# Designing a nanobody against ICEBs1 excisionase

Our target is the ICEBs1 excisionase from Eubacteriales, possibly just one domain of it: MDDKVSVKTKEDYPIILTPSHVAEIMGCCSTSATKYINEANLELKRRGLLVNIIKNARIPRDRFFEIYGI

Our starting binder is a 126-residue nanobody: QVQLQESGGGLVQAGGSLRLSCAASGGISSIKYMAWFRQAPGKAREFAAGILVKSGRTDYEDSVKGRFTISRDNAKNTMYLQMNSLKPEDTAVYYCAAAVRIPFFGGDPAKEMDYWGKGTQVTVSS

In silico complex, binder last:
């Protein structure tokens, strides 16, 4: 049977990602997931694409995928 | 367990071109990112170009944009660096590198590589 669920696409995630989502996306622990989020948000802010950084390590889904090219 | 072997280095006059190759072998299924670094005489090893294995997205250091092109042939597990309009400042040992994780944005990419080749010398004469 389809034990699955092995392949999610970008559209399977909410429009704002949490560290739990990023840990699944990147195949990593929550500490690394938070670092992925924080580094991407800093770059988005530097580019003028992010006005406010949301508390508790959150990132717009589509920007996350764009920054890391996944 | 992954082995990386560079080739294609050599001596070329300014304005010339070279194409570097990096063949990967061994446990390559875990590789998510590959890159070229270079180390000029008396300088630290620096990122030049990188490529995501799955998506093919590329990144370049500013001084090589428009002159260098990184690419990868998935069937051959070989990465290439096409270097055009070469300058004496491009003289360096060029290293192939690979990582099992996607690099953190803004981090030091050299510290995130898991495997390194031995390097190939590129010398650009004036």
């Amino acid at each position: 049977m389809d034990d699955k669920v092995s392949v999610k696409t970008k559209e399977d995630y909410p429009i704002i990602l949490t560290p739990s989502h990023v840990a699944e996306i990147m195949g990593c622990c929550s500490t690394s997931a938070t670092k992925y989020i924080n580094e991407a948000n800093l770059e988005l802010k530097r580019r003028g694409l992010l006005v406010n950084i949301i508390k508790n390590a959150r990132i717009p889904r589509d920007r996350f995928f764009e920054i890391y090219g996944i | 367990q992954v082995q990386l072997q560079e080739s294609g280095g050599g001596l070329v006059q300014a304005g010339g071109s070279l194409r570097l190759s990096c063949a990967a072998s061994g446990g390559i299924s875990s590789i998510k990112y590959m890159a070229w670094f270079r180390q000029a005489p008396g300088k630290a090893r620096e990122f030049a170009a990188g490529i995501l294995v799955k998506s093919g997205r590329t990144d370049y250091e500013d001084s090589v944009k428009g002159r260098f092109t990184i690419s990868r042939d998935n069937a051959k597990n070989t990465m290439y660096l096409q270097m055009n309009s070469l300058k004496p400042e491009d003289t360096a040992v060029y290293y192939c590198a690979a990582a099992v994780r996607i690099p953190f944005f803004g981090g030091d990419p050299a510290k995130e590589m898991d495997y390194w080749g031995k390097g190939t010398q590129v010398t650009v004469s004036s």

The site spans the target's helical residues I25, M26, S32, K35, Y36, E39, E43, R47 and E66 to Y68, with G27, G69 and I70 in loops. The nanobody meets it with L52, S55 and R57 from CDR2, and I102, F104 and F105 from CDR3. Numbering is sequential along each chain, with no antibody scheme.

Every structure and binding effect here is computed, so however plausible, none is a measurement. We compare each mutant with the parent, meaning the best design up to that point. Substitutions are always in the nanobody.

## R57F

R57F is a poorer predicted binder. In the parent, R57 lies against target G69 and hydrogen-bonds to the backbone of E66 and I67, despite the nearby positive charge of target R47. The mutant cannot be placed reliably, perhaps because a phenyl ring cannot donate those bonds.

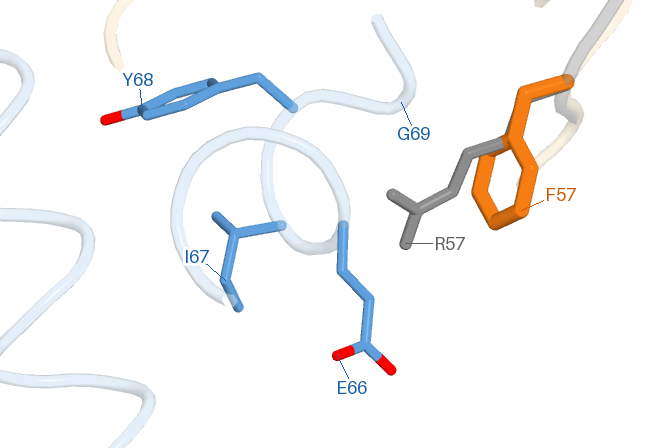
R57F on the parent's pose near target E66 to G69, with the old side chain gray, the new one orange and target residues blue. Only one of the repeated predictions is pictured each time, with dashes for its possible hydrogen bonds; the description keeps to bonds found in a majority of the models.

## F105E

With F105E, predicted binding is reduced. The CDR3 phenylalanine rests against target E43, I67 and Y68. Glutamate would remove nonpolar surface and bring a negative charge toward E43, which may be why no dependable pose emerges.

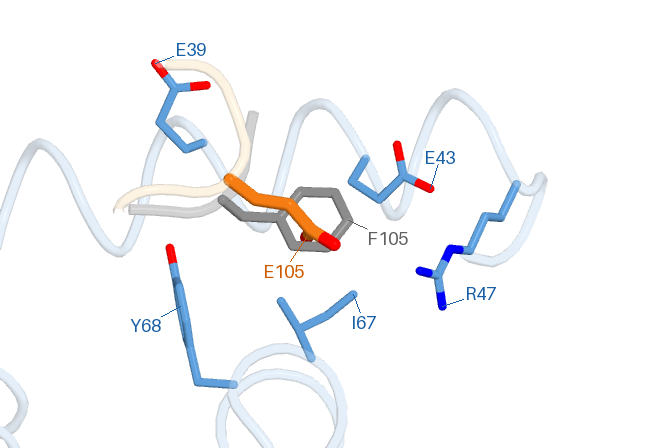
F105E overlaid on the parent's pose, with target E43, I67 and Y68.

## L52Q + S55G + F104L

The modelled interface deteriorates with L52Q + S55G + F104L. In the parent, L52 touches target G69, S55 hydrogen-bonds to that residue's backbone, and F104 covers target S32, K35 and Y36. The mutant gives up a hydroxyl and an aromatic ring at once, and its uncertain placement leaves the cause open.

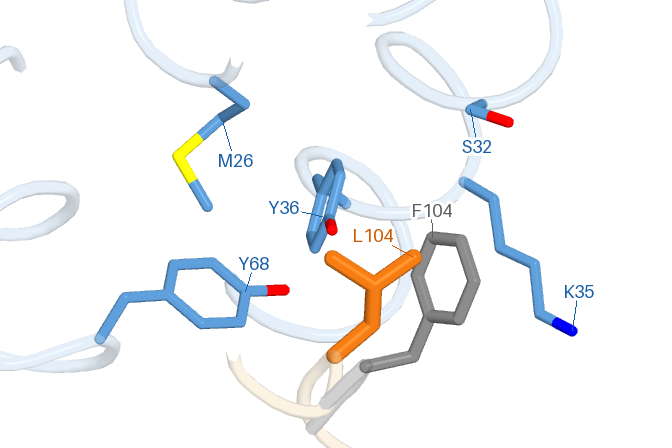
F104L on the parent's pose, beside target S32, K35 and Y36.

## R57Y + R101N + I102V

R57Y + R101N + I102V also gives a poorer predicted binder, with no reliable pose. Besides replacing R57, it shortens I102, which nestles against target M26 and Y68, and swaps R101, which only grazes the target. Any of the three could contribute.

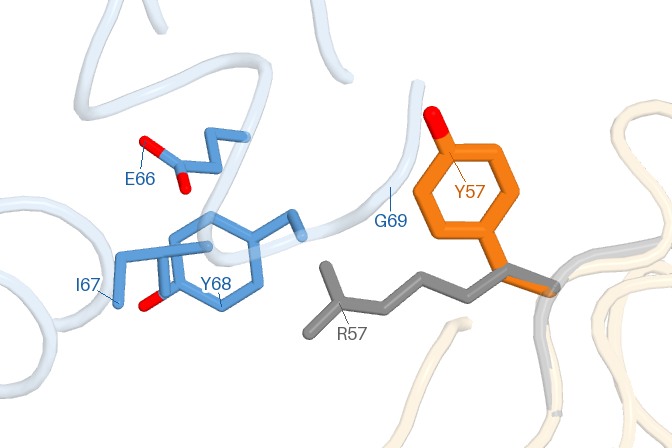
R57Y overlaid on the parent's pose, near target E66 to G69.

## F105I

Predicted binding is improved by F105I. Where phenylalanine met target E43, I67 and Y68, isoleucine sits against E39 and Y68, and its backbone hydrogen-bonds to E39. Binder F104 now reaches E39 too. A smaller, branched, still nonpolar side chain seems to let the loop settle better. This mutant becomes the parent.

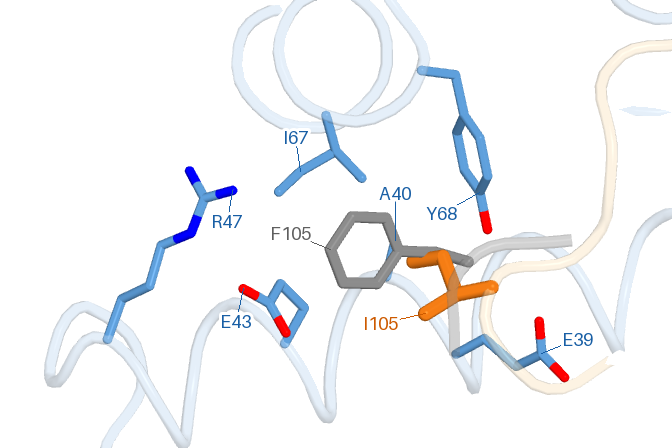
F105I with target E39, E43, I67 and Y68.

## L52Y + R57M + G107Y

L52Y + R57M + G107Y is a far poorer predicted binder and finds no convincing pose. Methionine cannot reproduce R57's bonds to the target backbone. The tyrosines add bulk at L52, which skims target Y68 and G69, and at G107, which has no lasting contact. We cannot separate these effects.

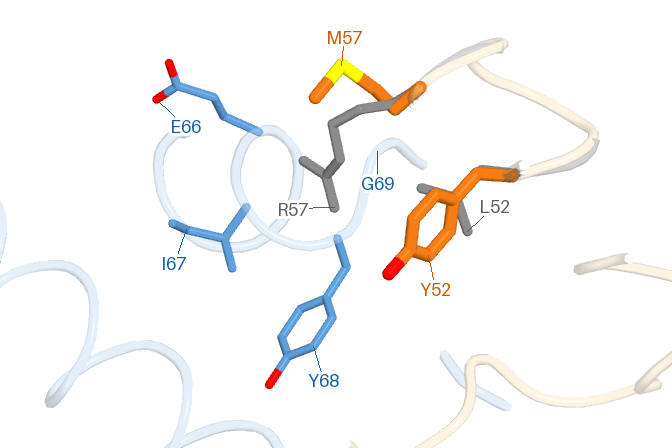
R57M and L52Y on the parent's pose, near target E66 to G69.

## K32F + L52P

With K32F + L52P, the modelled interface deteriorates sharply, and placement is uncertain. K32, in CDR1, only brushes target M26, and L52 is similarly peripheral, so lost contacts explain little. Proline might distort CDR2, but it is not tested alone.

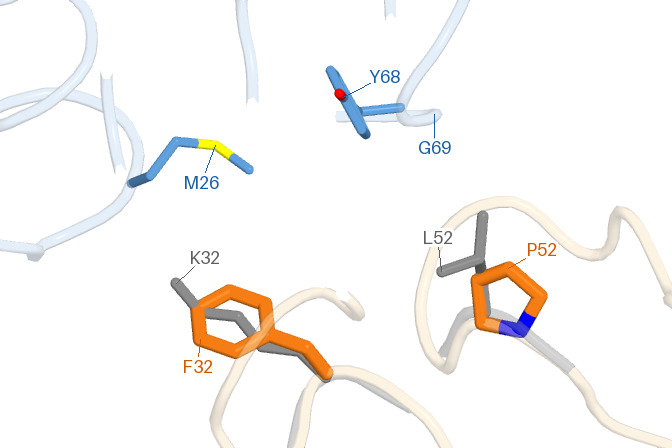
K32F and L52P overlaid on the parent's pose, with target M26, Y68 and G69.

## R101Y

R101Y leaves predicted binding essentially unchanged. Arginine made only glancing contact with target G27 and Y36, whereas tyrosine hydrogen-bonds to target S32 and lies along S32, K35 and Y36. But the pose shifts, and binder F104 leaves that same patch for A40, E43 and I67. One ring takes over from another, apparently an even trade, and the parent stays.

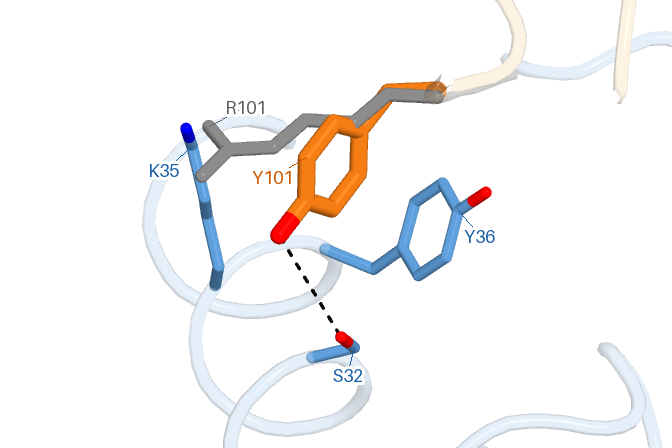
R101Y beside target S32, K35 and Y36, with the parent laid onto the new pose.

## L52S + K54R + R101Y

L52S + K54R + R101Y is a better predicted binder. The pose shifts, with Y101 again displacing F104. S52 gives up leucine's faint contact, while R54, unlike the unengaged lysine, touches target M26 and hydrogen-bonds to the backbone of E24 and I25. Binder R57 now bonds to the backbone of Y68.

Since R101Y alone is neutral, the gain seems to need one or both CDR2 substitutions. Arginine's broad hydrogen-bonding group makes R54 a plausible contributor, though it is not isolated. All three carry forward.

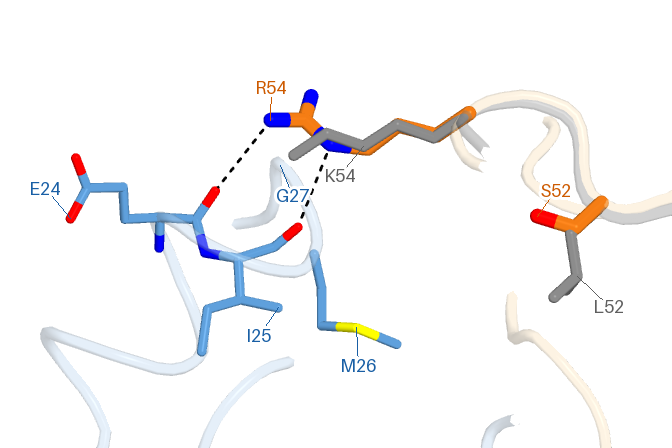
K54R and L52S near target E24 to G27, with the parent laid onto the new pose.

## K32G + S55G + P103K

Predicted binding is greatly reduced by K32G + S55G + P103K. In this parent, K32 hydrogen-bonds to the backbone of target G27, while S55 and P103 make only light contact. Losing that lysine, or loosening the loops by adding glycines and removing proline, could explain why the mutant has no settled pose.

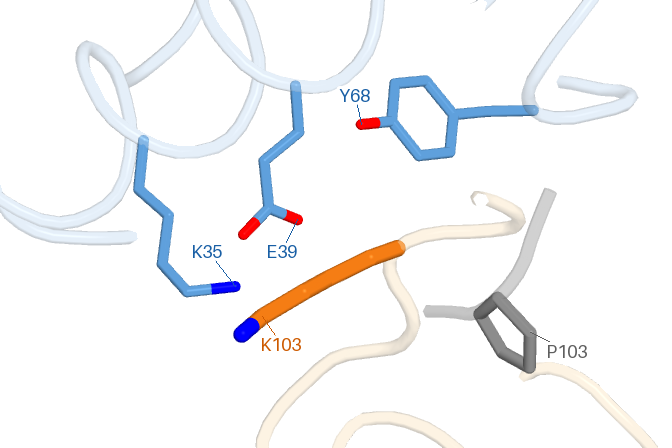
P103K on the parent's pose, with target K35, E39 and Y68.

## Y101H + I105Q

Y101H + I105Q makes a much poorer predicted binder that cannot be positioned reliably. Histidine offers a smaller ring to target S32, K35 and Y36. Glutamine puts a polar group where I105 now lies against I67 and G69, its backbone bonded to R47 and I67. Either could weaken CDR3's fit.

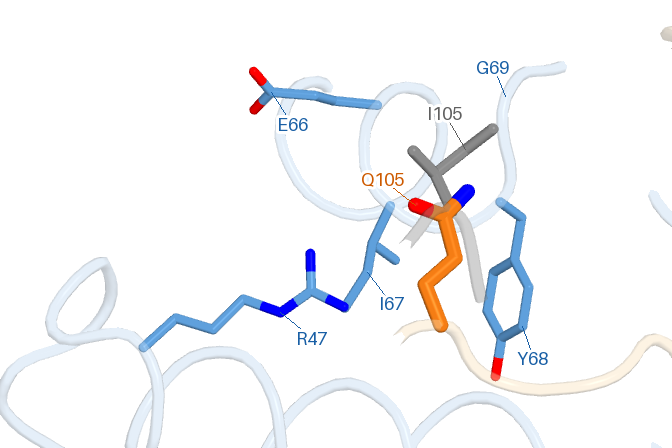
I105Q overlaid on the parent's pose, near target R47, I67 and G69.

## S55N + V100D

The modelled interface improves greatly with S55N + V100D. Serine had only been skimming target G69 and I70, and asparagine's longer reach gives a hydrogen bond to the G69 backbone. D100, like valine, merely grazes target Y36.

Elsewhere, binder Y101 gains hydrogen bonds to E39 and the Y36 backbone, and binder E112 forms a salt bridge with K35. R54 lets go of E24 and M26, and Y101 no longer rests on target S32. Neither substitution can take sole credit, and both pass into the new parent.

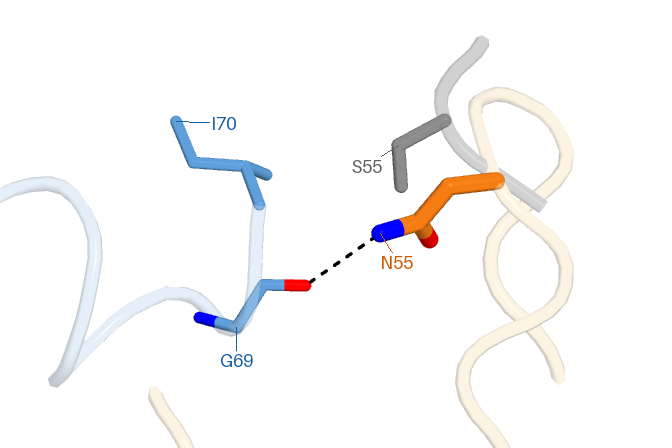
S55N beside target G69 and I70.

## R57M + Y101L

With R57M + Y101L, predicted binding falls steeply. M57 loses arginine's hold on target Y68 and G69. L101 still covers K35 and Y36 and touches E39, but lacks tyrosine's hydrogen bonds. Binder K32, R54 and N55 lose their bonds to the target backbone too. A new salt bridge from D100 to K35 and extra contact from I102 apparently cannot compensate.

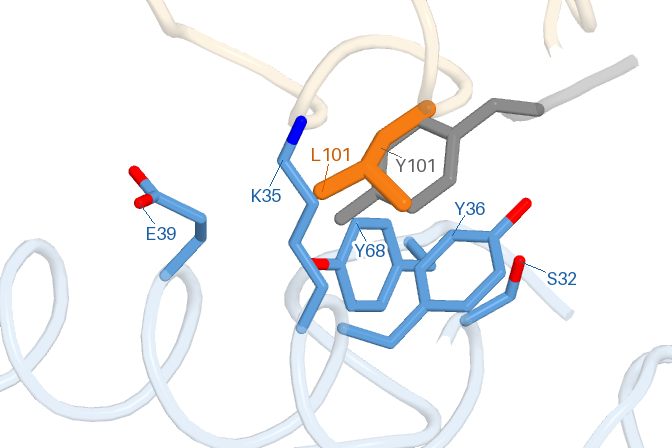
Y101L with target K35, Y36 and E39.

## R57Q

R57Q is a far poorer predicted binder, with no trustworthy pose. Glutamine can donate hydrogen bonds, but it is shorter than arginine and uncharged. Polarity alone seems insufficient to hold the target's Y68 backbone.

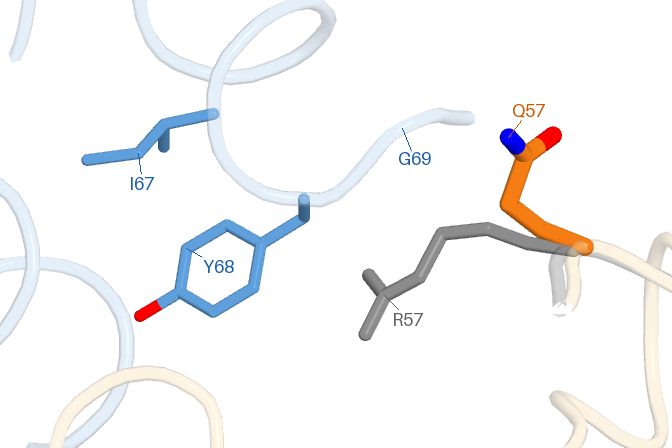
R57Q on the parent's pose, near target I67, Y68 and G69.

## R57I

R57I likewise reduces predicted binding severely and leaves the pose unresolved. Isoleucine offers nonpolar surface to target Y68 and G69, but no side-chain donor. Taken together, the substitutions at 57 suggest a need for arginine's combination of reach, charge and hydrogen bonding.

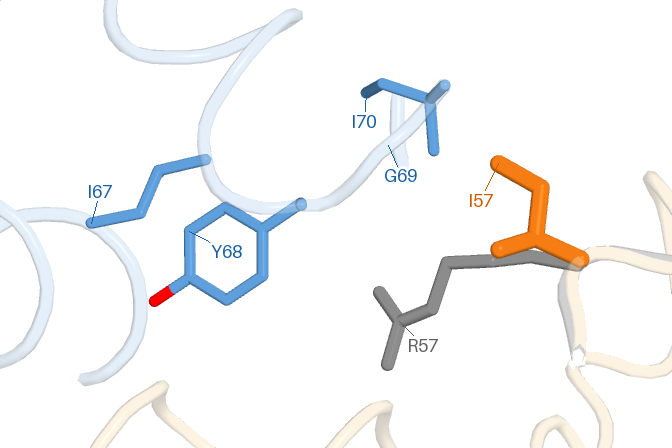
R57I overlaid on the parent's pose, near target I67 to I70.

## K32S

The modelled interface deteriorates badly with K32S. Lysine reaches the backbone of target G27, whereas the short serine only brushes Y36. Binder R54, N55 and Y101 also lose bonds to the target backbone, though N55 and F104 gain some packing. This suggests that K32 helps hold all three loops in position.

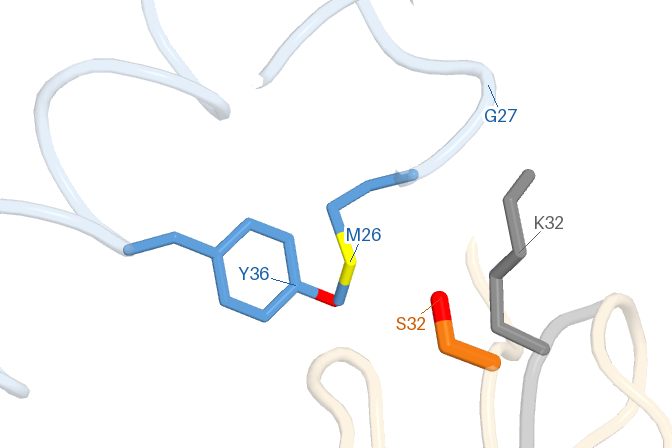
K32S with target M26, G27 and Y36.

## G106D

G106D is a much poorer predicted binder. Aspartate might seem a partner for target R47, but it forms no salt bridge and, like glycine, hardly meets it. Meanwhile binder K32, N55 and Y101 lose bonds to the target backbone. The local contact does not explain this; perhaps CDR3 needs a backbone shape that glycine permits.

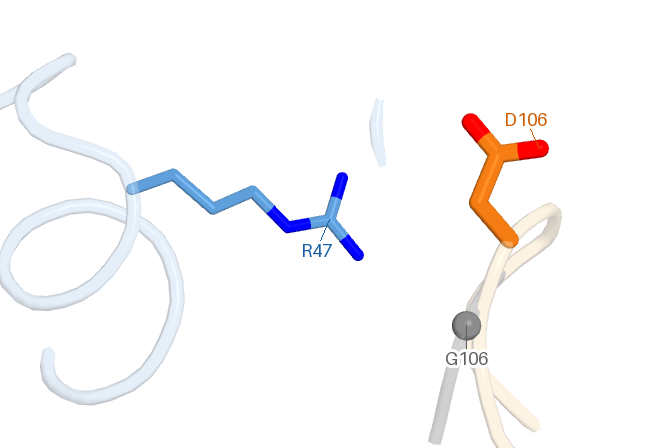
G106D beside target R47.

## N55L + F104P

Predicted binding is heavily reduced with N55L + F104P. Leucine trades the hydrogen bond to target G69 for packing against M26 and I70. Proline keeps only Y68 from the E43, I67 and Y68 surface that F104 covered. Binder Y101 loses its hydrogen bonds, and I105 its link to R47. Proline may reshape CDR3, but the two effects are entangled.

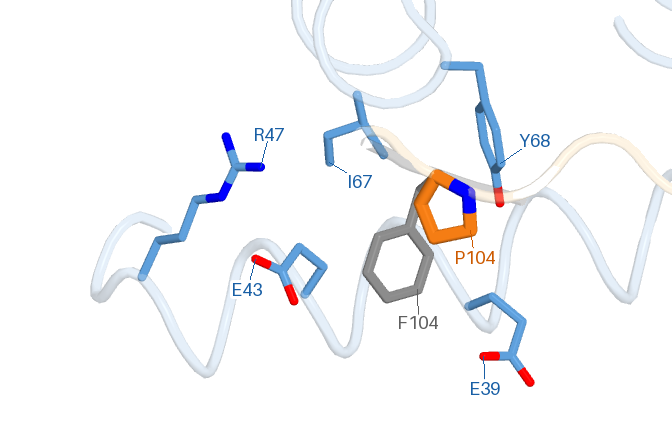
F104P with target E43, I67 and Y68.

## R54K + Y101R + I105F

R54K + Y101R + I105F gives a far poorer predicted binder, without a credible pose. All three restore starting residues. They remove the arginine bonded to target I25, the tyrosine along K35, Y36 and E39, and the isoleucine fitted against I67 to G69. The remaining substitutions appear unable to sustain the interface without them.

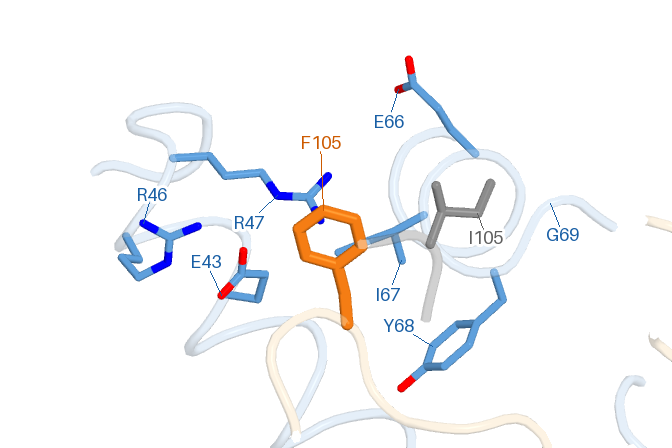
I105F on the parent's pose, near target R47 and I67 to G69.

## What this target wants

The best design overall carries L52S + K54R + S55N + V100D + R101Y + F105I. It is a far better predicted binder than the start, and its interface is modelled with confidence.

Its sequence is: QVQLQESGGGLVQAGGSLRLSCAASGGISSIKYMAWFRQAPGKAREFAAGISVRNGRTDYEDSVKGRFTISRDNAKNTMYLQMNSLKPEDTAVYYCAAADYIPFIGGDPAKEMDYWGKGTQVTVSS

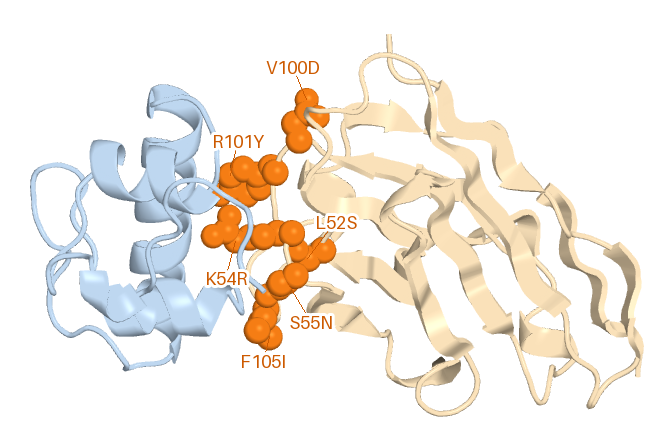
The final complex, with the target pale blue, the binder pale orange and side chains that differ from the start as orange spheres.

The predictions favor polar side chains that reach the target's exposed backbone: binder K32 to G27, R54 to I25, N55 to G69 and R57 to Y68. Single substitutions support K32 and R57 most directly.

In CDR3, they favor a tyrosine at 101 that both covers target K35 and Y36 and hydrogen-bonds to Y36 and E39, although it brings no gain when introduced alone. Nonpolar residues follow: I102 against M26, F104 against E43, I67 and Y68, and the branched I105 against I67 to G69, where its backbone also bonds to I67 and R47. Binder E112 pairs with K35, despite lying near the negative E39.

The predictions argue against replacing R57, shortening K32, or putting an acid at 105 or 106. Mutants with new prolines or glycines in the loops also fare poorly, though always alongside other substitutions. Above all, avoid trading hydrogen bonds to this target's backbone for extra nonpolar contact.